# Nanobody edits against a T9SS C-terminal target domain-containing protein

The target is a T9SS C-terminal target domain-containing protein from the Bacteroidota/Chlorobiota group.

Target sequence, possibly one domain of the protein: MTYTIPFSVEEKPQLCLIELFDLSQQYIIAEIYRQECQPGAHSVEFDPSIVEDGLEAGVYILRITIGNHSEAYPFRYMP

Starting nanobody, numbered sequentially along the chain: QVQLQESGGGLVQAGGSLRLSCAASRSLSNVLLLNWYRQPPGMQRELVATIFGPGYTLYADSVKGRFTISRDRARNTVYLQMNSLKPEDTGVYYCNALVSRPGSDGFDNYWGQGTQVTVSS

A model of the two together, with the target as the first chain:
Amino acid sequence: MTYTIPFSVEEKPQLCLIELFDLSQQYIIAEIYRQECQPGAHSVEFDPSIVEDGLEAGVYILRITIGNHSEAYPFRYMP
Amino acid sequence: QVQLQESGGGLVQAGGSLRLSCAASRSLSNVLLLNWYRQPPGMQRELVATIFGPGYTLYADSVKGRFTISRDRARNTVYLQMNSLKPEDTGVYYCNALVSRPGSDGFDNYWGQGTQVTVSS
């Protein structure tokens, strides 16, 4: 099962980083995406099966970093 | 460095309400999460509620429908409105902020000192 992660880049090319984060233990599980992106709308496909040792059903955090700014979003994994 | 200070705890009868506040010592940029945790007597600290930077919220099943987390960005304050309180809600409530560090895979993790909530039957 693949999930689509949208984001936007403003003004100039920026390094874009998407990470999966464990809410309860507060550590980074996996790096989903790392690319320099042009301004505009973007989408990244995430397949949780790439996570080493598997991913349990539950609620996680996606951290999306664009340049110097980060935001966290809930990610509900219900395989 | 950011300091977090909880207030609003106290003794309340079952069925009552309390509003907890957590004031940050300065404006927080790059906030990932603001959390409330609680530690019941003789038990481990547990997550109660989370508010994300964009405003999404999550709740523990045991408090869903009774507790509401909210944020006042202008006052650098996060709130926990606790309604329909039960004796099992008794514990020390902690405010927690996770703040991203630019250019790093880490984050700064800030904790308050806690405020006691006691719910009598």
């Amino acid at each position: 099962m693949t999930y689509t992660i949208p984001f936007s880049v403003e003004e100039k090319p920026q390094l874009c980083l998407i990470e999966l984060f464990d809410l309860s233990q507060q550590y980074i599980i996996a790096e989903i995406y790392r690319q320099e992106c042009q301004p505009g709308a973007h989408s990244v496909e995430f397949d949780p099966s790439i996570v080493e040792d598997g991913l349990e059903a539950g609620v996680y955090i996606l951290r999306i970093t664009i340049g110097n700014h980060s935001e966290a979003y809930p990610f509900r994994y219900m395989p | 460095q950011v300091q977090l200070q909880e207030s609003g705890g106290g003794l309340v009868q079952a069925g009552g309400s309390l509003r907890l506040s957590c004031a940050a010592s300065r404006s927080l940029s790059n906030v990932l999460l603001l959390n409330w945790y609680r530690q019941p007597p003789g038990m481990q600290r547990e997550l109660v509620a989370t508010i994300f930077g964009p405003g999404y919220t999550l709740y523990a099943d045991s408090v869903k429908g009774r507790f509401t987390i909210s944020r006042d960005r202008a006052r650098n304050t996060v709130y926990l409105q606790m309604n329909s309180l039960k004796p099992e809600d008794t514990g020390v409530y902690y405010c927690n902020a996770l703040v991203s560090r630019p250019g790093s895979d880490g984050f700064d993790n800030y904790w308050g000192q806690g405020t006691q909530v006691t719910v009598s039957s």

All structures and binding effects described here are computed, not measured.

## Step 1: L28I

Binder L28, in CDR1, has no consistent contact with the target. What does an isoleucine do here?

Result: L28I is computed to be neutral, so the starting design remains the running best. I28 also stays off the target, which probably explains why reshaping this side chain matters little.

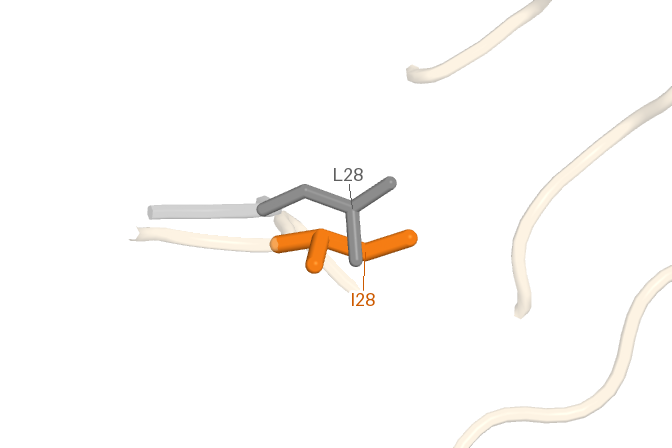
L28I, with no target residue near enough to draw; in the close-ups the old side chain is gray, the new one orange and target residues blue. Throughout, dashed lines are the polar contacts of just the one model drawn; the text counts only contacts that most of the models share.

## Step 2: P54V

Binder P54, in CDR2, rests against target E71 and Y73. How does P54V compare?

Result: The edit is computed to make little difference and is not kept. Valine meets the same residues, suggesting that a small nonpolar side chain serves here with or without proline's ring.

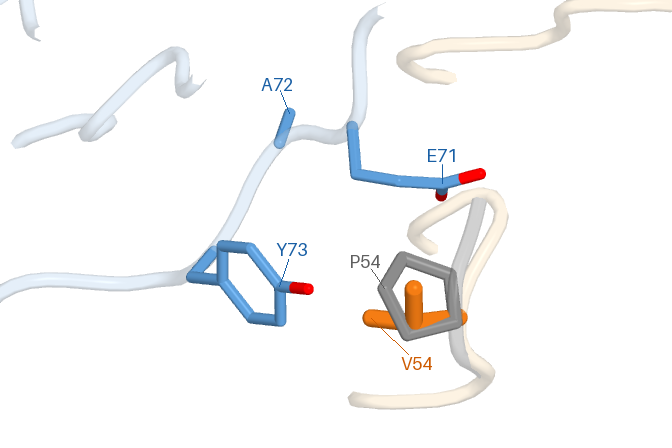
P54V beside target E71, A72 and Y73.

## Step 3: T50S

Binder T50, in CDR2, only grazes target L23. What follows when T50S removes its methyl group?

Result: The computed effect is neutral, and T50 stays. Serine grazes L23 too, while binder L33 picks up contact with that leucine. The methyl appears to contribute little.

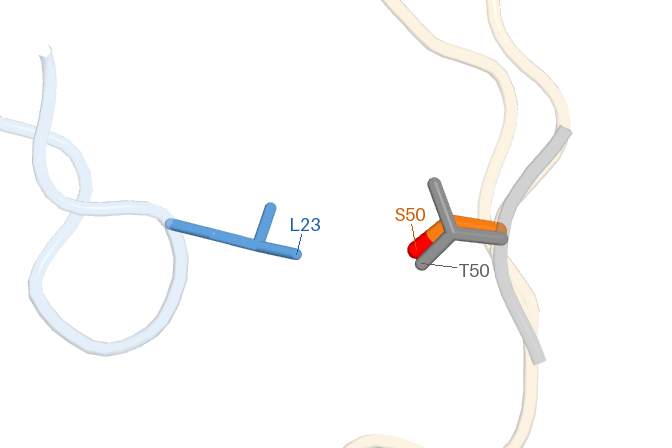
T50S near target L23.

## Step 4: N30H

Binder N30, in CDR1, hydrogen-bonds to the backbone of target N68 and S70. What happens with histidine in its place?

Result: N30H is computed to be strongly favorable and becomes the running best. Yet H30 holds no lasting contact with the target. Elsewhere, binder Y37 gains a hydrogen bond to the backbone of target S24, binder L47 meets S24, and binder L58 reaches target L23. Binder L32, Y56 and L98 lose touch with target A72, Y73 and F21, respectively.

Releasing the N30 bonds may let the nanobody settle better against the L23–S24 loop, though the contacts at position 30 do not themselves explain the gain.

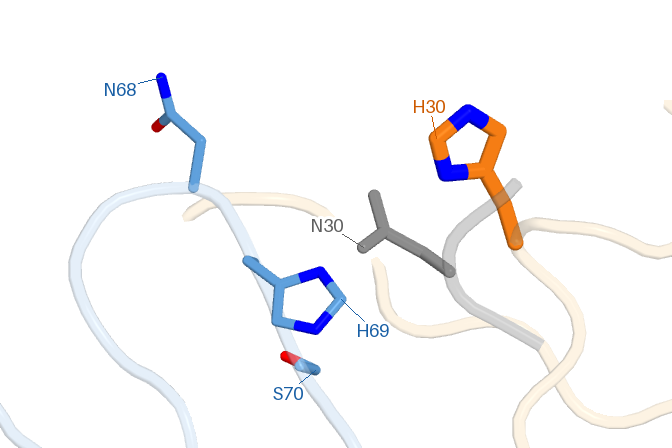
N30H near target N68, H69 and S70.

## Step 5: L98Y

In the running best, now carrying N30H, binder L98 in CDR3 lies against target Q26. How does a larger, hydroxyl-bearing tyrosine fare?

Result: L98Y is computed to be highly unfavorable, and leucine stays. Y98 keeps the contact with Q26 and adds a hydrogen bond to it, and binder Y56 regains target Y73. However, the loop contacts gained in step 4 disappear, and binder D105 comes close to the like-charged target E19. The bulky ring probably shifts the nanobody at a cost that the new bond cannot repay.

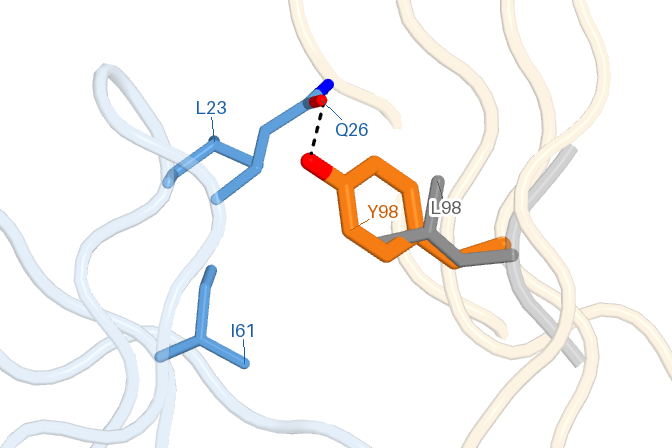
L98Y with target L23, Q26 and I61.

## Step 6: F52Y

Binder F52, in CDR2, sits against target I61, A72, Y73 and P74. What does adding a hydroxyl through F52Y do?

Result: The computed outcome is strongly unfavorable, and the edit is dropped. The variant cannot be placed reliably on the target, so its contacts are unknown. This largely nonpolar patch may offer neither room nor a partner for a hydroxyl.

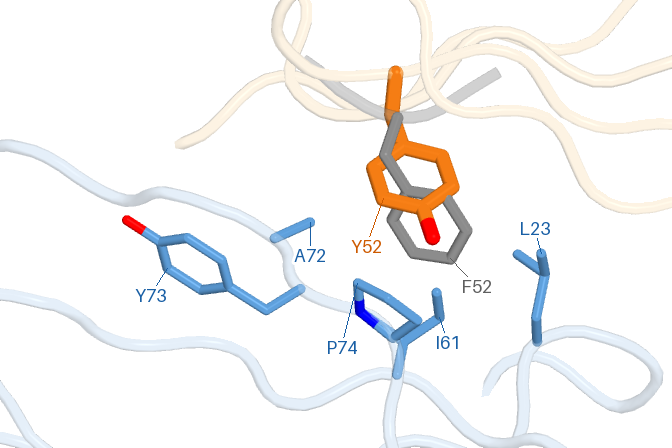
F52Y with target L23, I61, A72, Y73 and P74.

## Step 7: F107Y

Binder F107, in CDR3, leans on target F21 and R63. How does tyrosine compare at this position?

Result: F107Y is computed to be unfavorable by a wide margin and is not kept. Y107 retains F21 but loses R63. Binder Y37 moves its backbone hydrogen bond from target S24 to L23, binder L47 leaves S24, and binder T50 meets L23. Binder Y56 replaces P54 against target Y73. The hydroxyl seems to disturb the ring's seating, with effects across the interface.

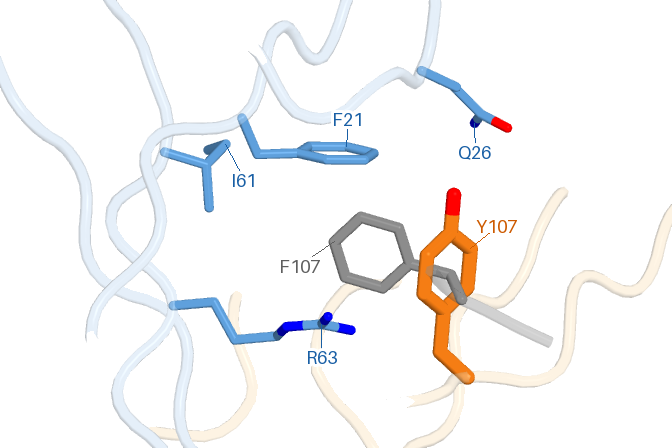
F107Y with target F21, Q26, I61 and R63.

## Step 8: F107S

The running best still has F107 against target F21 and R63. What is the effect of a small, polar serine?

Result: This edit is also computed to be strongly unfavorable, so F107 remains. S107 loses F21 and only brushes R63. The loop contacts from step 4 vanish, although binder L32 gains target A72 and binder T50 gains target L23. Serine likely lacks the nonpolar surface needed to cover this spot.

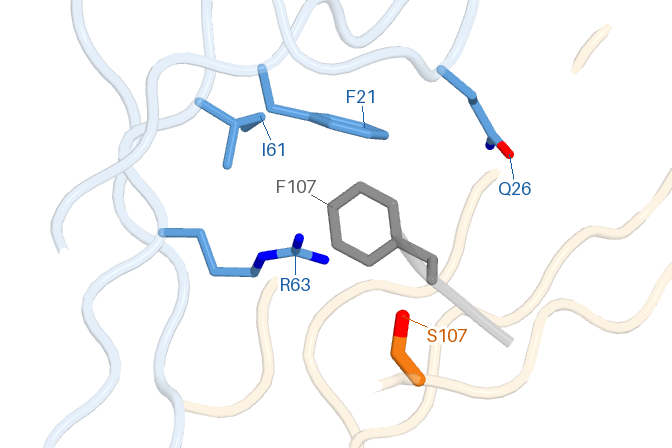
F107S with target F21, Q26, I61 and R63.

## Step 9: L58E

Binder L58, in CDR2, contacts target L23 and V59. What comes of introducing a negative charge with L58E?

Result: L58E is computed to be favorable and joins N30H in the running best. E58 gives up L23, keeps V59, adds target P74 and forms a salt bridge with target R76. Glutamate plausibly suits this border between nonpolar and charged surface: its carbon stem lies along the valine and proline while its tip reaches the arginine.

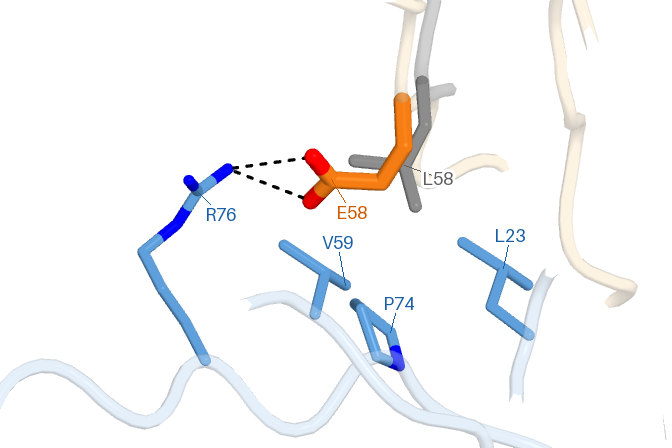
L58E with target L23, V59, P74 and R76.

## Step 10: G53R

Binder G53, in CDR2, has no side chain and makes only glancing contact with target E71 and A72. How does a long, positively charged arginine fare?

Result: The edit is computed to be favorable, making N30H/G53R/L58E the running best. R53 lies along E71, forms a salt bridge with it and hydrogen-bonds to the backbone of target S70. Binder L32 loses its own contact with E71. The gain likely comes from reaching an acidic side chain and a backbone oxygen that glycine leaves unused.

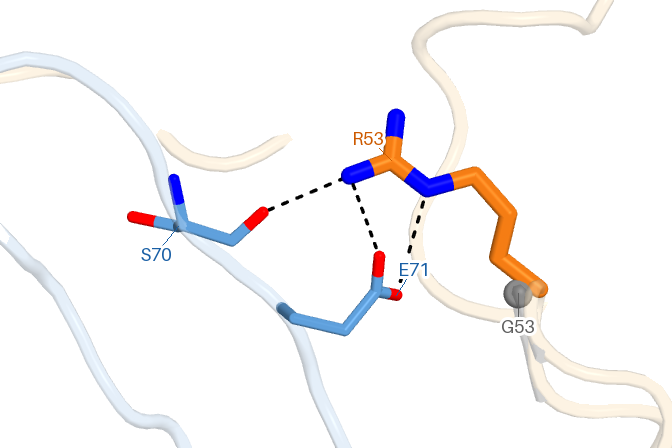
G53R with target S70 and E71.

## Step 11: G106T

Binder G106, in CDR3, hydrogen-bonds through its backbone to target R63. What changes with a threonine here?

Result: G106T is computed to be neutral and is not carried forward. T106 makes the same backbone bond, and its side chain apparently adds nothing useful.

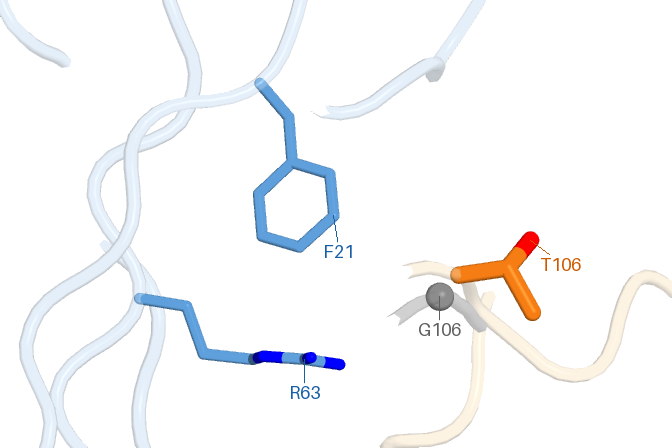
G106T near target F21 and R63.

## Step 12: L33F

Binder L33, in CDR1, makes a nonpolar contact with target I61. What does the larger ring of L33F do?

Result: The change is computed to be highly unfavorable, and L33 stays. No dependable binding arrangement emerges for the variant. Binder F52 and F107 also meet I61, so the space may be too crowded for another ring.

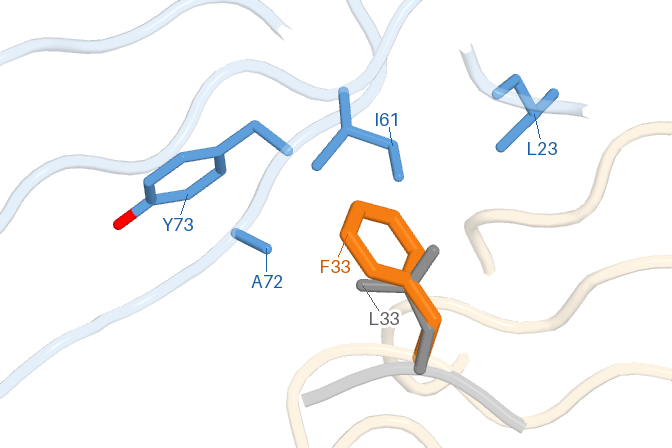
L33F laid onto the earlier design's pose, with target L23, I61, A72 and Y73.

## Step 13: Y56V

Binder Y56, in CDR2, rests against target P74. How does the smaller valine compare?

Result: Y56V is computed to be strongly unfavorable and is discarded. V56 still touches P74, but binder R53 loses its salt bridge and packing with target E71, along with its bond to target S70. It turns instead to the backbone of target A72 and to target Y73, while binder L32 returns to E71. The tyrosine may therefore help hold CDR2 in the shape that aims R53 at E71.

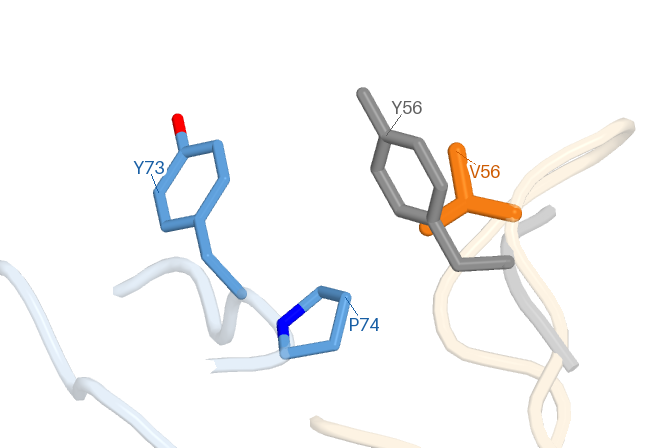
Y56V with target Y73 and P74.

## Step 14: F52I

Binder F52 still covers target I61, A72, Y73 and P74. What happens with isoleucine, which is nonpolar but branched?

Result: The computed effect is strongly unfavorable, so F52 is retained. The variant's position on the target is too uncertain to assign contacts. Nonpolar character alone seems insufficient, and the breadth of the flat ring probably matters too.

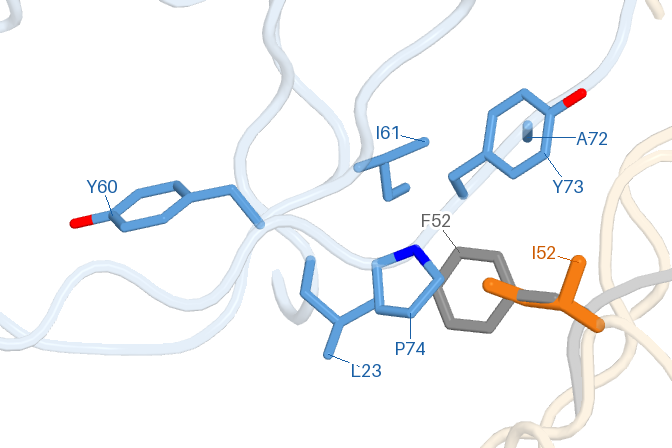
F52I laid onto the earlier design's pose, with target L23, Y60, I61, A72, Y73 and P74.

## Step 15: F107H

In the running best, binder F107 now contacts target I61 as well as F21 and R63. How does histidine's smaller, more polar ring do?

Result: F107H is computed to be unfavorable and is not kept. H107 loses F21 and I61 and merely skims R63. Binder S100 and G106 lose their hydrogen bonds to R63, and binder L98 leaves target Q26. Together with the tyrosine and serine results, this suggests that a fully nonpolar ring fits best and supports the rest of CDR3.

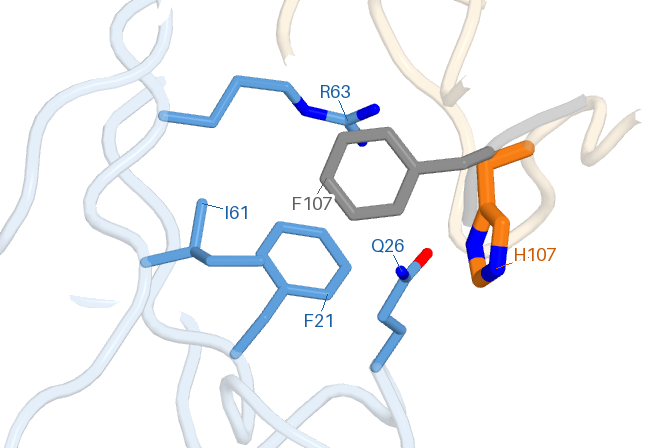
F107H with target F21, Q26, I61 and R63.

## Step 16: F52N

F52N puts a short amide where the binder's ring meets target I61, A72, Y73 and P74. What is the effect?

Result: It is computed to be unfavorable by a large margin, and F52 stays. N52 hydrogen-bonds to the backbone of A72 and keeps P74, but loses I61 and Y73. Binder Y37 and L47 leave target S24 for the L23 backbone and V59, respectively. Binder P54 loses Y73, and binder L33 gains A72. The new hydrogen bond appears to be a poor trade for broad nonpolar coverage.

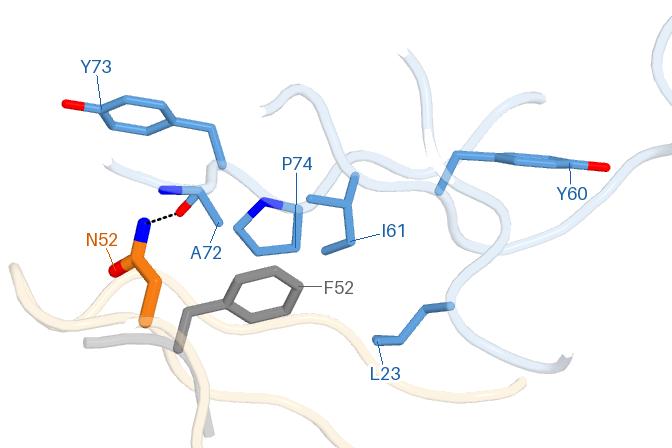
F52N with target L23, Y60, I61, A72, Y73 and P74.

## Step 17: F52Y

The edit from step 6 now comes on the N30H/G53R/L58E background, where binder F52 contacts the same I61, A72, Y73 and P74 patch of the target. How does it fare here?

Result: F52Y is again computed to be strongly unfavorable and is dropped. As before, the complex cannot be modelled with confidence. The nearby salt bridges do not seem to make the hydroxyl tolerable.

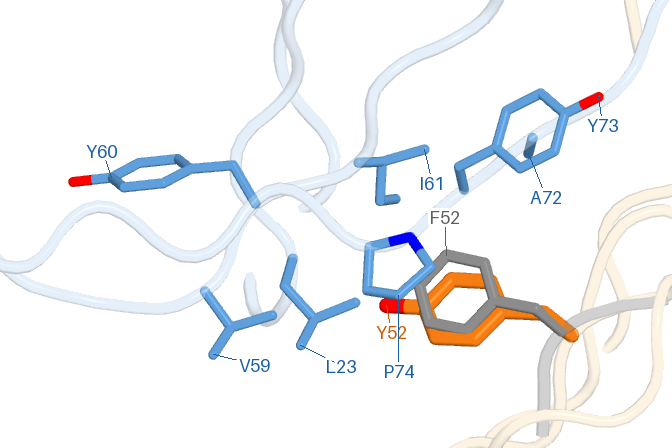
F52Y laid onto the earlier design's pose, with target L23, V59, Y60, I61, A72, Y73 and P74.

## Step 18: R101Q

Binder R101, in CDR3, has only marginal contact with target R63, another positive residue. What does removing the binder's charge through R101Q do?

Result: The edit is computed to be neutral, leaving the running best unchanged. Q101 makes no sustained contact with the target. The two arginines probably interact too little for their like charges to matter.

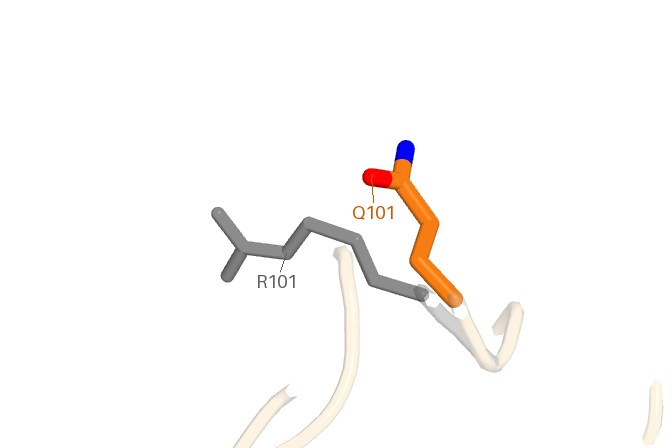
R101Q, with no target residue near enough to draw.

## The best design and what the target favors

The best design overall is N30H/G53R/L58E. It is predicted to be far more favorable than the start, with a confidently modelled interface.

Final sequence: QVQLQESGGGLVQAGGSLRLSCAASRSLSHVLLLNWYRQPPGMQRELVATIFRPGYTEYADSVKGRFTISRDRARNTVYLQMNSLKPEDTGVYYCNALVSRPGSDGFDNYWGQGTQVTVSS

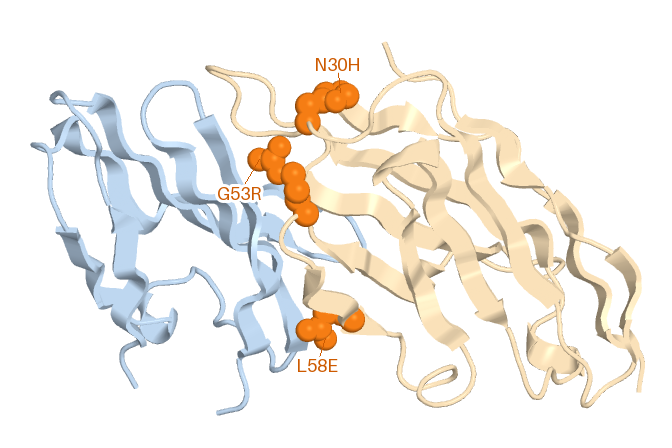
The final complex, with the target pale blue, the binder pale orange and the side chains that differ from the start as orange spheres.

The predictions favor a nonpolar core around target I61. Binder F52 covers I61 and the A72–P74 stretch, F107 covers F21, I61 and R63, and L33 also meets I61. Phenylalanine beats every replacement tried at 52 and 107, and leucine beats phenylalanine at 33. Tyrosine is preferred to valine at 56, beside target P74.

Around that core, the predictions favor complementary charges: binder R53 for target E71 and binder E58 for target R76. Histidine is strongly preferred to asparagine at 30, perhaps because it lets framework residues Y37 and L47 settle against the target's L23–S24 loop.

Hydrogen bonds complete the modelled interface. Binder Y37, N96 and N109 bond to target Q26, binder S100 bonds to target R63 and S70, and the backbones of binder S104 and G106 bond to R63. Of these positions only 106 is varied, and like 28, 50, 54 and 101 it tolerates the one substitution tried without benefit.

The predictions argue against polar or smaller side chains at 52 and 107, against aromatic bulk at 33 and 98, and against gaining a hydrogen bond at the expense of the surrounding fit.